# Redesigning a nanobody against an Acidiplasma homing endonuclease

The target is a LAGLIDADG homing endonuclease domain-containing protein from Acidiplasma, possibly just one domain of it.

Target sequence: MKGSIYRKRYILAYSENGDELDKYLFYSMGIKRKYRYKNYRIYLANQFNRNNVIKKIEYHGGRVEYVSGTLKKCKKILGSEIIKTLN

Starting nanobody (VHH) sequence: QVQLQESGGGLVQAGGSLRLSCKASGIIFSLYNMTWYRQAPGKERELVALINYNGKSMTVDSVKGRFTISRDNVQNTVYLEMNNLKPEDTAVYYCNAEVYNSVTQYWGQGTQVTVSS

Predicted starting complex, target first:
């Protein structure tokens, strides 16, 4: 096997219809949700389909907040957003 | 030229059933995800059900257990079987064809479903 040709892209999104968005992305594109907190979701894409996933999230009423190569960084950004909403 | 033609809508009493069809032409049907959306007057269009090119399907929670999506790749047709209909299901139902892992999509003209109490 040559080295991995896929690079991970974690997409932090907000959606008021997150459970339906989860299903839509999974069945339409094979995209799995890796994390959920209230109306926030983190989805795992790759460098080839990232932009299409972003467009589909936005088409279904979601908002993309951040994209990173690591889940940890998306969770850190989400933590900052939660702190802002508490203050 | 891509065409999606919905049919099977109509007026039905609550508790009744309808079967919607959407016949596609101008695409290689077996390569497409097929989706039903609906839109009630004054409301945003909403997802109802999707069946992907591999035949795996989902329905939204509000219709789970009542609606079933299926496809016939020989007849180039997707179906929505709607049972135990409620007045809240009243809407124009739209067929959508979408290439897997892409943003290219096509829409039908819609078929009206009206559920009276």
């Amino acid at each position: 096997m040559k080295g991995s040709i896929y690079r991970k892209r974690y997409i932090l999104a907000y959606s008021e219809n997150g459970d339906e968005l989860d299903k839509y992305l999974f069945y339409s594109m094979g995209i799995k949700r890796k994390y959920r907190y209230k109306n926030y979701r983190i989805y795992l894409a790759n460098q080839f389909n990232r932009n299409n996933v972003i467009k589909k999230i936005e088409y279904h009423g979601g908002r993309v907040e951040y994209v990173s190569g690591t889940l940890k960084k998306c969770k850190k950004i989400l933590g900052s957003e939660i702190i802002k909403t508490l203050n | 030229q891509v065409q999606l033609q919905e049919s099977g809508g109509g007026l039905v009493q609550a508790g009744g059933s309808l079967r919607l069809s959407c016949k596609a032409s101008g695409i290689i049907f077996s390569l497409y995800n097929m989706t039903w959306y609906r839109q009630a007057p004054g409301k945003e269009r909403e997802l109802v059900a999707l069946i992907n090119y591999n035949g795996k399907s989902m329905t939204v929670d509000s219709v789970k257990g009542r609606f079933t999506i299926s496809r016939d790749n020989v007849q180039n047709t997707v179906y929505l079987e709607m049972n135990n209909l409620k007045p809240e299901d009243t809407a124009v139902y739209y067929c959508n064809a979408e290439v897997y892992n892409s943003v290219t999509q096509y829409w039908g003209q819609g078929t009206q479903v009206t559920v009276s109490s």

Residues are numbered sequentially along each chain, without an antibody numbering scheme. The site on the target comprises two largely helical stretches. One presents Glu20, Lys23, Tyr24, Phe26, Tyr27 and Ser28, followed by the loop residues Met29 and Gly30. The other presents Asn52, Lys55, Lys56, Tyr59 and His60. Both proteins have an Asn52 and a Lys56, so the chain matters.

All structures and binding outcomes here are computed, and none has been measured. Each design adds mutations to the nanobody that is the running best, initially the starting sequence, and is compared with it.

## Design 1: L50I, Y100F, Q105L

Combining L50I in CDR2 with Y100F and Q105L in CDR3 gives a poorer predicted binder. In the starting nanobody, Leu50 rests against the target's Tyr24, Tyr27 and Ser28, and Gln105 grazes its Tyr59. The binder's Tyr100 covers target Ser28 and Met29 and hydrogen-bonds to the Gly30 backbone.

Phenylalanine lacks tyrosine's hydroxyl, and isoleucine branches closer to the backbone than leucine. Either could matter, but the mutant cannot be placed reliably on the target, and the cause remains open. The starting sequence is kept.

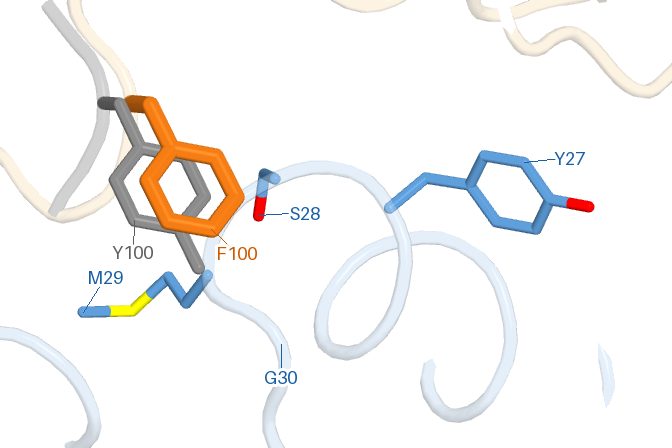
Y100F is shown near Tyr27, Ser28, Met29 and Gly30, with the old side chain gray, the new one orange and target residues blue. In every panel, a dashed line is a polar contact in that particular model; the text goes by what most predictions agree on, which may be fewer bonds.

## Design 2: S57W, M58Y, Y100W, N101G

The CDR2 mutations S57W and M58Y, with Y100W and N101G in CDR3, are computed to be favorable. The binder's Met58 contacts target Lys23 and Tyr27, whereas tyrosine also reaches Tyr24, adding a ring to an aromatic patch. Its Trp100 gives up the hydrogen bond to target Gly30 but spreads across Ser28, Met29 and Gly30.

Replacing the binder's Asn101 with glycine trades contact with target Met29 for a backbone-to-backbone hydrogen bond with Ser28, perhaps because the loop can approach more closely. Binder Trp57, like the serine before it, only brushes target Tyr27, and framework Arg45 loses its hydrogen bond to target Tyr59. The gain belongs to the set, and all four mutations enter the running best.

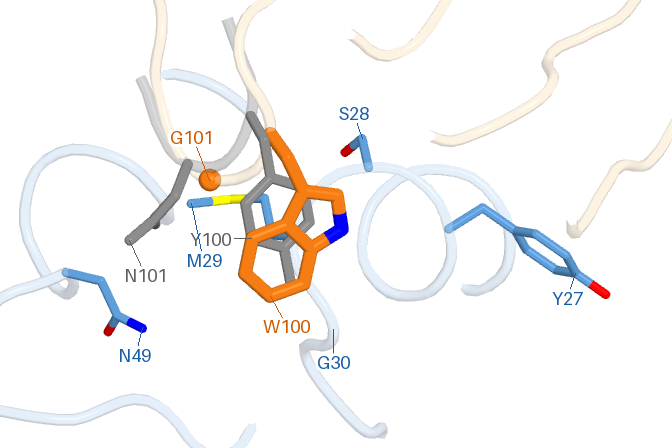
Y100W and N101G appear with target Tyr27, Ser28, Met29, Gly30 and Asn49.

## Design 3: L50P, N52V, Y58R, G101F

With L50P, N52V and Y58R in CDR2 and G101F in CDR3, the nanobody is a much poorer predicted binder. No dependable complex emerges, and several causes are plausible. Proline may distort the strand at binder position 50, while valine cannot reproduce the side-chain hydrogen bonding of binder Asn52, which engages the target's Tyr27 backbone. Arginine brings positive charge near target Lys23, and phenylalanine may crowd the backbone contact with Ser28. The set is discarded.

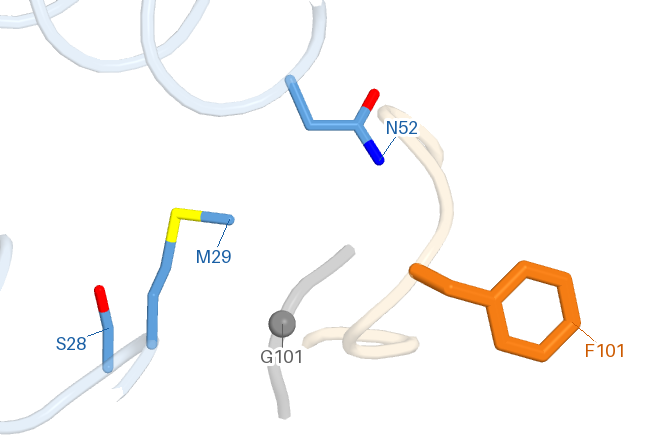
G101F, overlaid on the earlier pose, is shown with target Ser28, Met29 and Asn52.

## Design 4: N52M, K56W, Y58R, V103L

The CDR2 mutations N52M, K56W and Y58R, together with V103L in CDR3, are predicted to be very harmful. In the running best, binder Asn52, Lys56 and Tyr58 all meet target Tyr27, and binder Val103 sits against target Asn52 and Lys55. The mutations remove a polar amide, add bulk and swap a ring for a charge. With the new binding mode uncertain, these effects cannot be separated, and none of the mutations is kept.

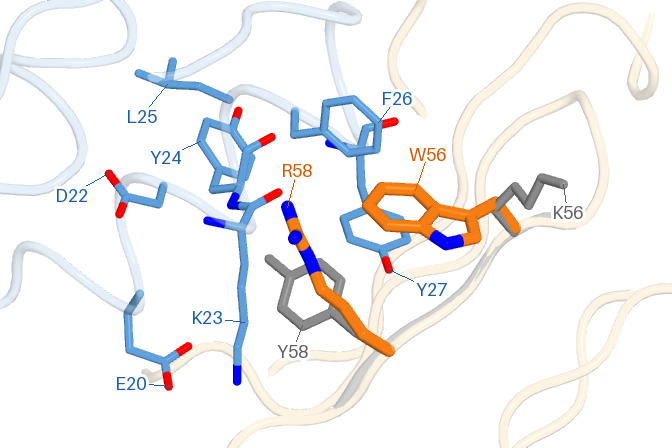
Y58R and K56W are superimposed on the earlier pose near target Glu20 and the stretch from Asp22 to Tyr27.

## Design 5: Y58F

On its own, Y58F in CDR2 is predicted to be harmless, with no clear gain. Phenylalanine keeps the contacts with target Lys23, Tyr24 and Tyr27, suggesting that the ring matters and the hydroxyl is dispensable. Elsewhere, binder Gln105 settles against target Tyr59 and hydrogen-bonds to it. The running best retains Tyr58.

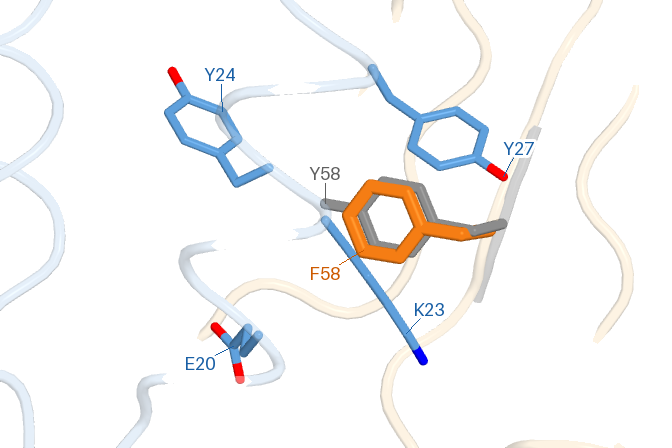
Y58F is shown beside target Glu20, Lys23, Tyr24 and Tyr27.

## Design 6: N33W, Y58L, T59K, S102E

A design carrying N33W in CDR1, Y58L and T59K in CDR2, and S102E in CDR3 is computed to be strongly unfavorable. Its position on the target is unresolved. Tryptophan may be too large to replace binder Asn33, which hydrogen-bonds to the target's Ser28 backbone, and leucine removes the ring at 58. Binder Thr59 skims target Lys23, so a lysine there might be repelled. Glutamate could suit target Lys56, which the binder's Ser102 backbone engages, but any benefit is hidden. The set is dropped.

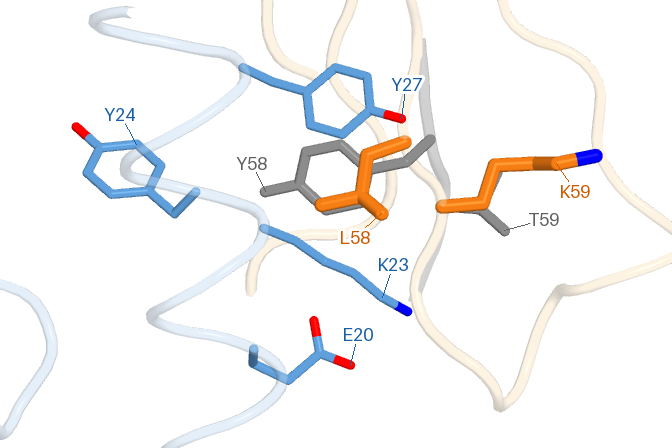
Y58L and T59K, placed on the earlier pose, appear with target Glu20, Lys23, Tyr24 and Tyr27.

## Design 7: Y58S

The single CDR2 mutation Y58S makes a far poorer predicted binder, and the model no longer settles on a convincing complex. Serine offers a hydroxyl but little surface to cover target Lys23, Tyr24 and Tyr27. Since phenylalanine serves as well as tyrosine, and methionine supports the starting complex, this position appears to need a large, mostly nonpolar side chain. Tyr58 stays.

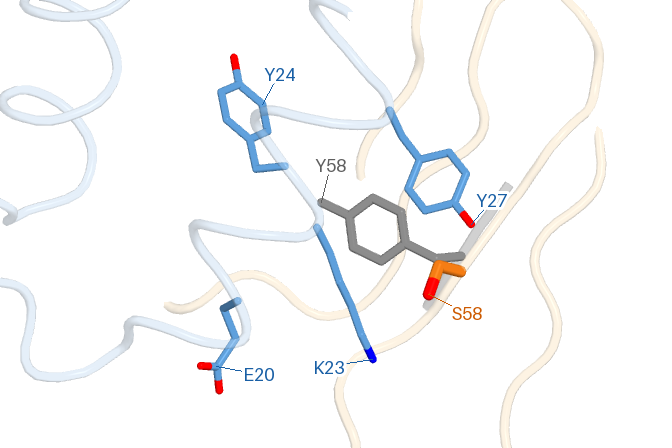
Y58S is drawn with target Glu20, Lys23, Tyr24 and Tyr27.

## Design 8: L50Q

L50Q, also in CDR2, is predicted to be severely harmful. The binder's Leu50 lies against the rings of target Tyr24 and Tyr27, and no reliable arrangement is found with glutamine. Burying a polar amide there probably costs hydrogen bonds to water without replacing them. Leucine is retained.

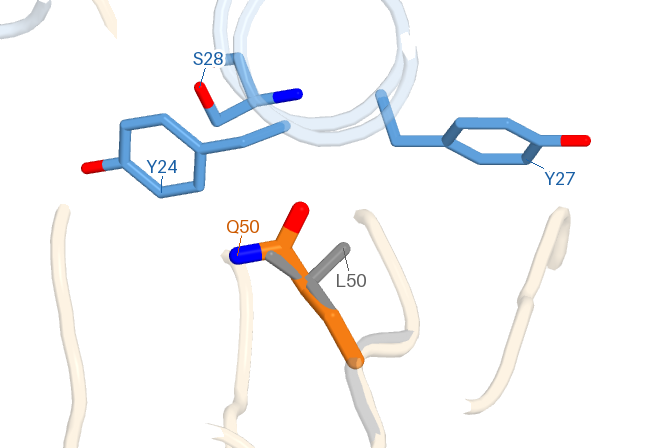
L50Q is overlaid on the earlier pose beside target Tyr24, Tyr27 and Ser28.

## Design 9: K56G

Removing a CDR2 side chain with K56G yields a better predicted binder. The binder's lysine leans on target Tyr27, whereas glycine hardly meets it. At the other side of the site, binder Val103 gains contact with target Tyr59.

The local contacts do not explain the improvement. Glycine may ease the CDR2 turn, or losing a positive charge may help against a lysine-rich target. K56G joins the running best.

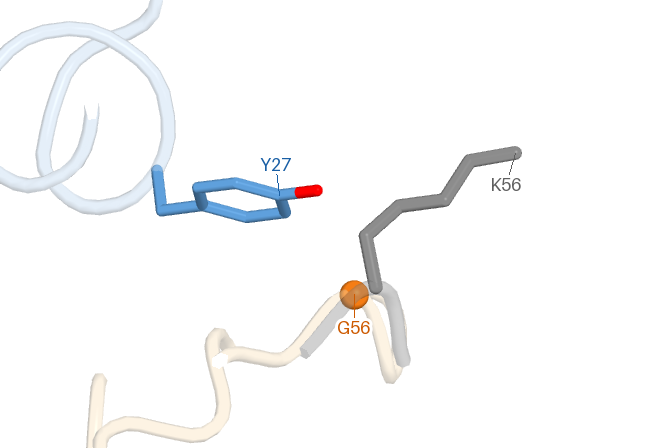
K56G is shown next to target Tyr27.

## Design 10: N33R, T59I, Q105E

Together, N33R in CDR1, T59I in CDR2 and Q105E in CDR3 are computed to be highly unfavorable, leaving no trustworthy model of the complex. Binder Thr59 and Gln105 have only glancing contacts, with target Lys23 and Tyr24 respectively. Suspicion therefore falls on the long, charged arginine that replaces the binder's Asn33 at the target's Ser28 backbone, although this design cannot isolate it. The running best is unchanged.

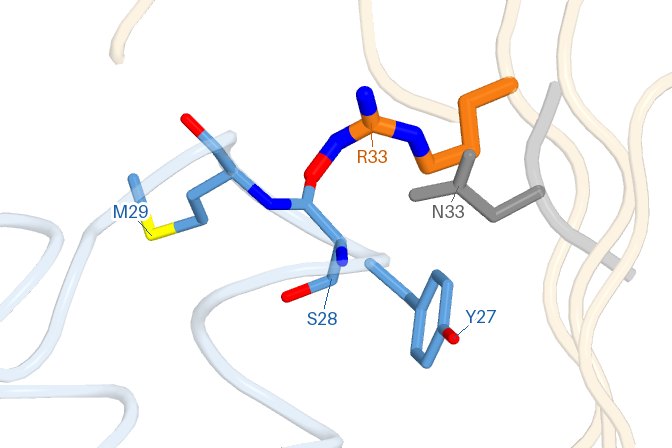
N33R appears with target Tyr27, Ser28 and Met29.

## Design 11: N52G, Y58H, E98D, G101R

Pairing N52G and Y58H in CDR2 with E98D and G101R in CDR3 produces a much poorer predicted binder. The new contacts cannot be read with confidence, but the old ones suggest why. The binder's Glu98 hydrogen-bonds to target Tyr24 and forms a salt bridge with target Lys56, and the shorter aspartate may not reach them. Glycine removes the amide near target Tyr27, and histidine makes the ring at 58 smaller and more polar. Arginine may obstruct binder Gly101's backbone hydrogen bonds to target Ser28 and Asn52. Nothing is carried forward.

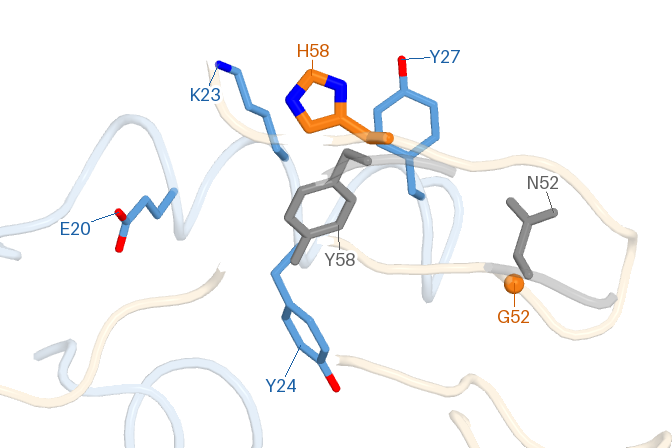
Y58H and N52G are shown with target Glu20, Lys23, Tyr24 and Tyr27.

## Design 12: N33H

In CDR1, N33H alone is predicted to be very harmful. The binder's asparagine hydrogen-bonds to the target's Ser28 backbone, while the histidine variant has no well-defined placement. Histidine can also donate a hydrogen bond, so the likely problem is size or geometry. That reading fits the losses in designs with tryptophan or arginine here. Asn33 remains.

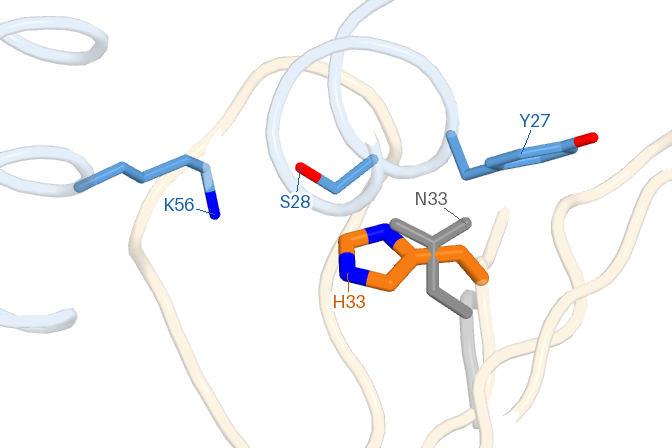
N33H is drawn near target Tyr27, Ser28 and Lys56.

## Design 13: N33W, N52Y, Y58M, G101V

The combination of N33W in CDR1, N52Y and Y58M in CDR2, and G101V in CDR3 is computed to be strongly unfavorable. The docking is again uncertain. Larger side chains replace three small binder residues that hydrogen-bond to the target backbone at Tyr27 and Ser28, plausibly holding the proteins apart. Methionine restores the starting residue at binder position 58, so it seems unlikely to explain the whole loss. The set is rejected.

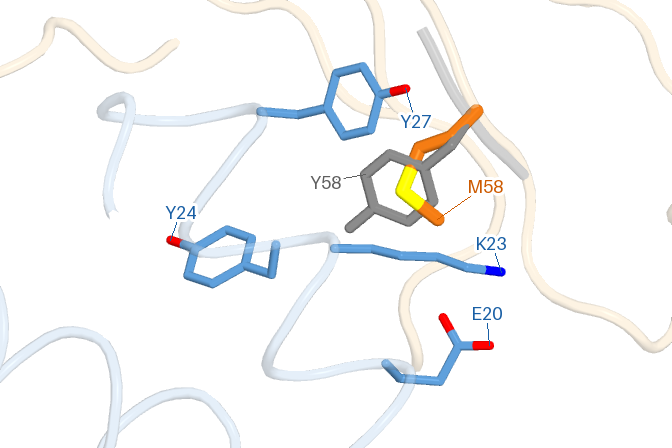
Y58M, laid over the earlier pose, is shown with target Glu20, Lys23, Tyr24 and Tyr27.

## Design 14: W57S

Restoring the original CDR2 serine with W57S is computed to be neutral. Either side chain makes only marginal contact with target Tyr27. This suggests that the gain in design 2 comes from among its other mutations. The running best keeps Trp57.

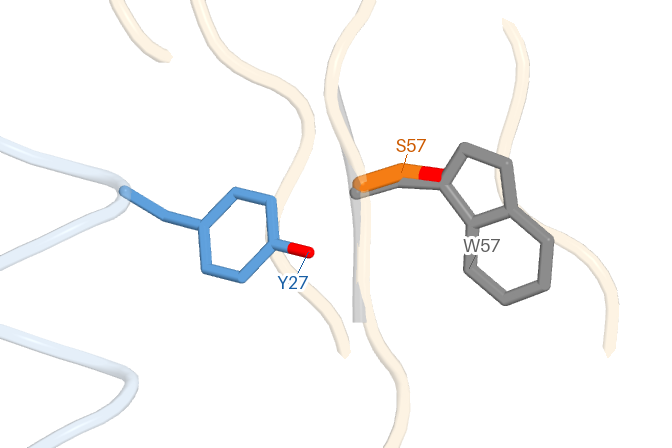
W57S appears beside target Tyr27.

## Design 15: V103A

The CDR3 mutation V103A gives a poorer predicted binder. Valine touches target Asn52, Lys55 and Tyr59, whereas alanine reaches only Lys55 and probably leaves the space underfilled. A hydrogen bond gained between framework Tyr37 and target His60 does not make up the difference. Valine stays.

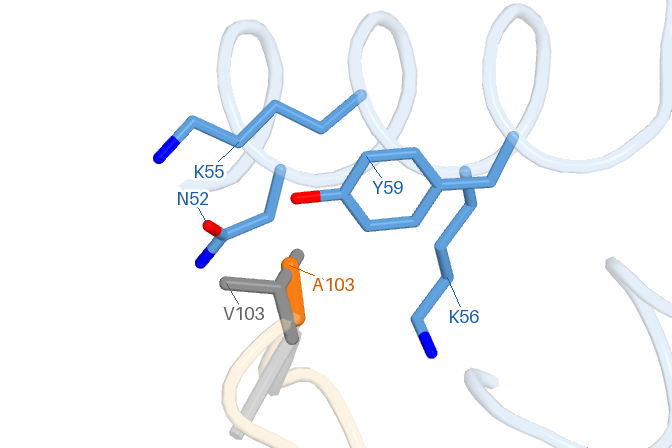
V103A is shown with target Asn52, Lys55, Lys56 and Tyr59.

## Design 16: V103F

Enlarging the same residue with V103F is predicted to be harmful. Phenylalanine keeps contact with target Lys55 and Tyr59 and adds Lys56, but loses Asn52. With both a smaller and a larger side chain faring worse, the position seems to reward valine's compact, branched shape. Val103 is retained.

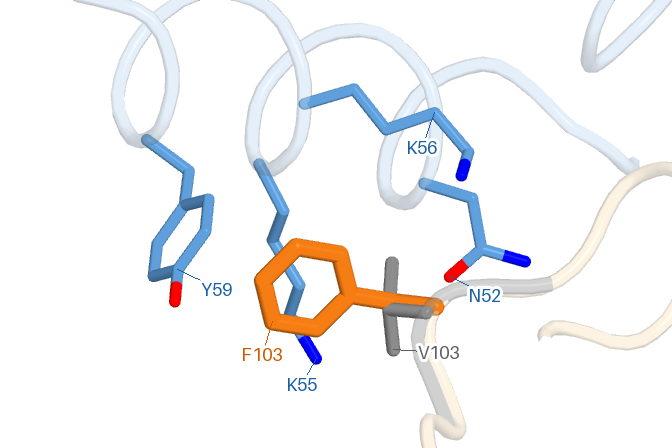
V103F is drawn among target Asn52, Lys55, Lys56 and Tyr59.

## Design 17: Y53I, Y58F, T104I

With Y53I and Y58F in CDR2 and T104I in CDR3, the nanobody is a better predicted binder. Binder positions 53 and 104 have no consistent target contact before or after, and Phe58 covers target Lys23, Tyr24 and Tyr27 as tyrosine does. Framework Tyr37 gains a hydrogen bond to target His60, while binder Val103 loses contact with target Asn52.

These shifts do not clearly account for the gain. Y58F alone is neutral in design 5, so the isoleucines may help indirectly by shaping the loops, though neither is tested separately. All three mutations are carried forward.

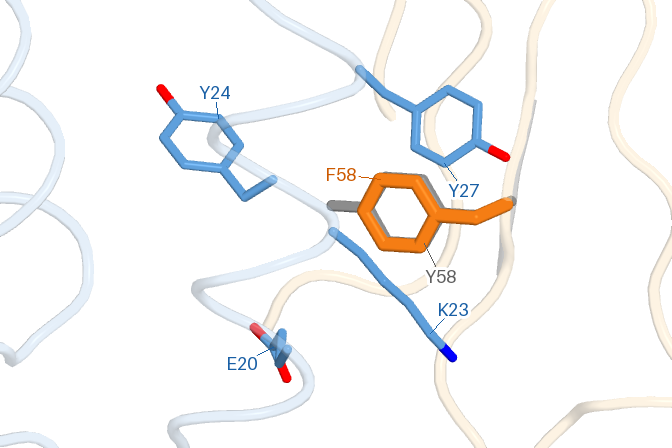
Y58F is shown against target Glu20, Lys23, Tyr24 and Tyr27.

## The resulting nanobody

Design 17 is the best overall. It differs from the start by Y53I, K56G, S57W, M58F, Y100W, N101G and T104I. It is a far better predicted binder, although confidence in its modelled interface is only moderate.

Final sequence: QVQLQESGGGLVQAGGSLRLSCKASGIIFSLYNMTWYRQAPGKERELVALININGGWFTVDSVKGRFTISRDNVQNTVYLEMNNLKPEDTAVYYCNAEVWGSVIQYWGQGTQVTVSS

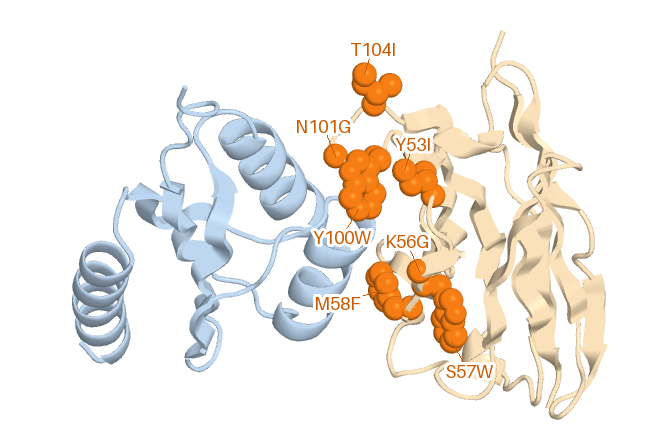
The whole final complex shows the target in pale blue, the binder in pale orange and the side chains that differ from the start as orange spheres.

## What this target wants from a binder

The predictions favor nonpolar cover for the target's Tyr24 and Tyr27, supplied by leucine at binder position 50 and phenylalanine or tyrosine at 58. They also favor small residues that hydrogen-bond to the target backbone at Tyr27 and Ser28. Binder Asn33 has the most direct support, while Asn52 and Gly101 are tested only alongside other mutations, as is Trp100 over the neighboring target loop.

Valine is the preferred size at binder position 103, against target Lys55 and Tyr59. Glycine is favored over lysine at binder position 56, and position 57 accepts serine or tryptophan. The model also retains binder Glu98 paired with target Lys56, Asp61 with target Lys23, and Tyr37 with target His60, though none is tested alone.

The predictions argue against a polar residue at binder position 50, a small one at 58, extra bulk at 33, and either shrinking Val103 to alanine or enlarging it to phenylalanine.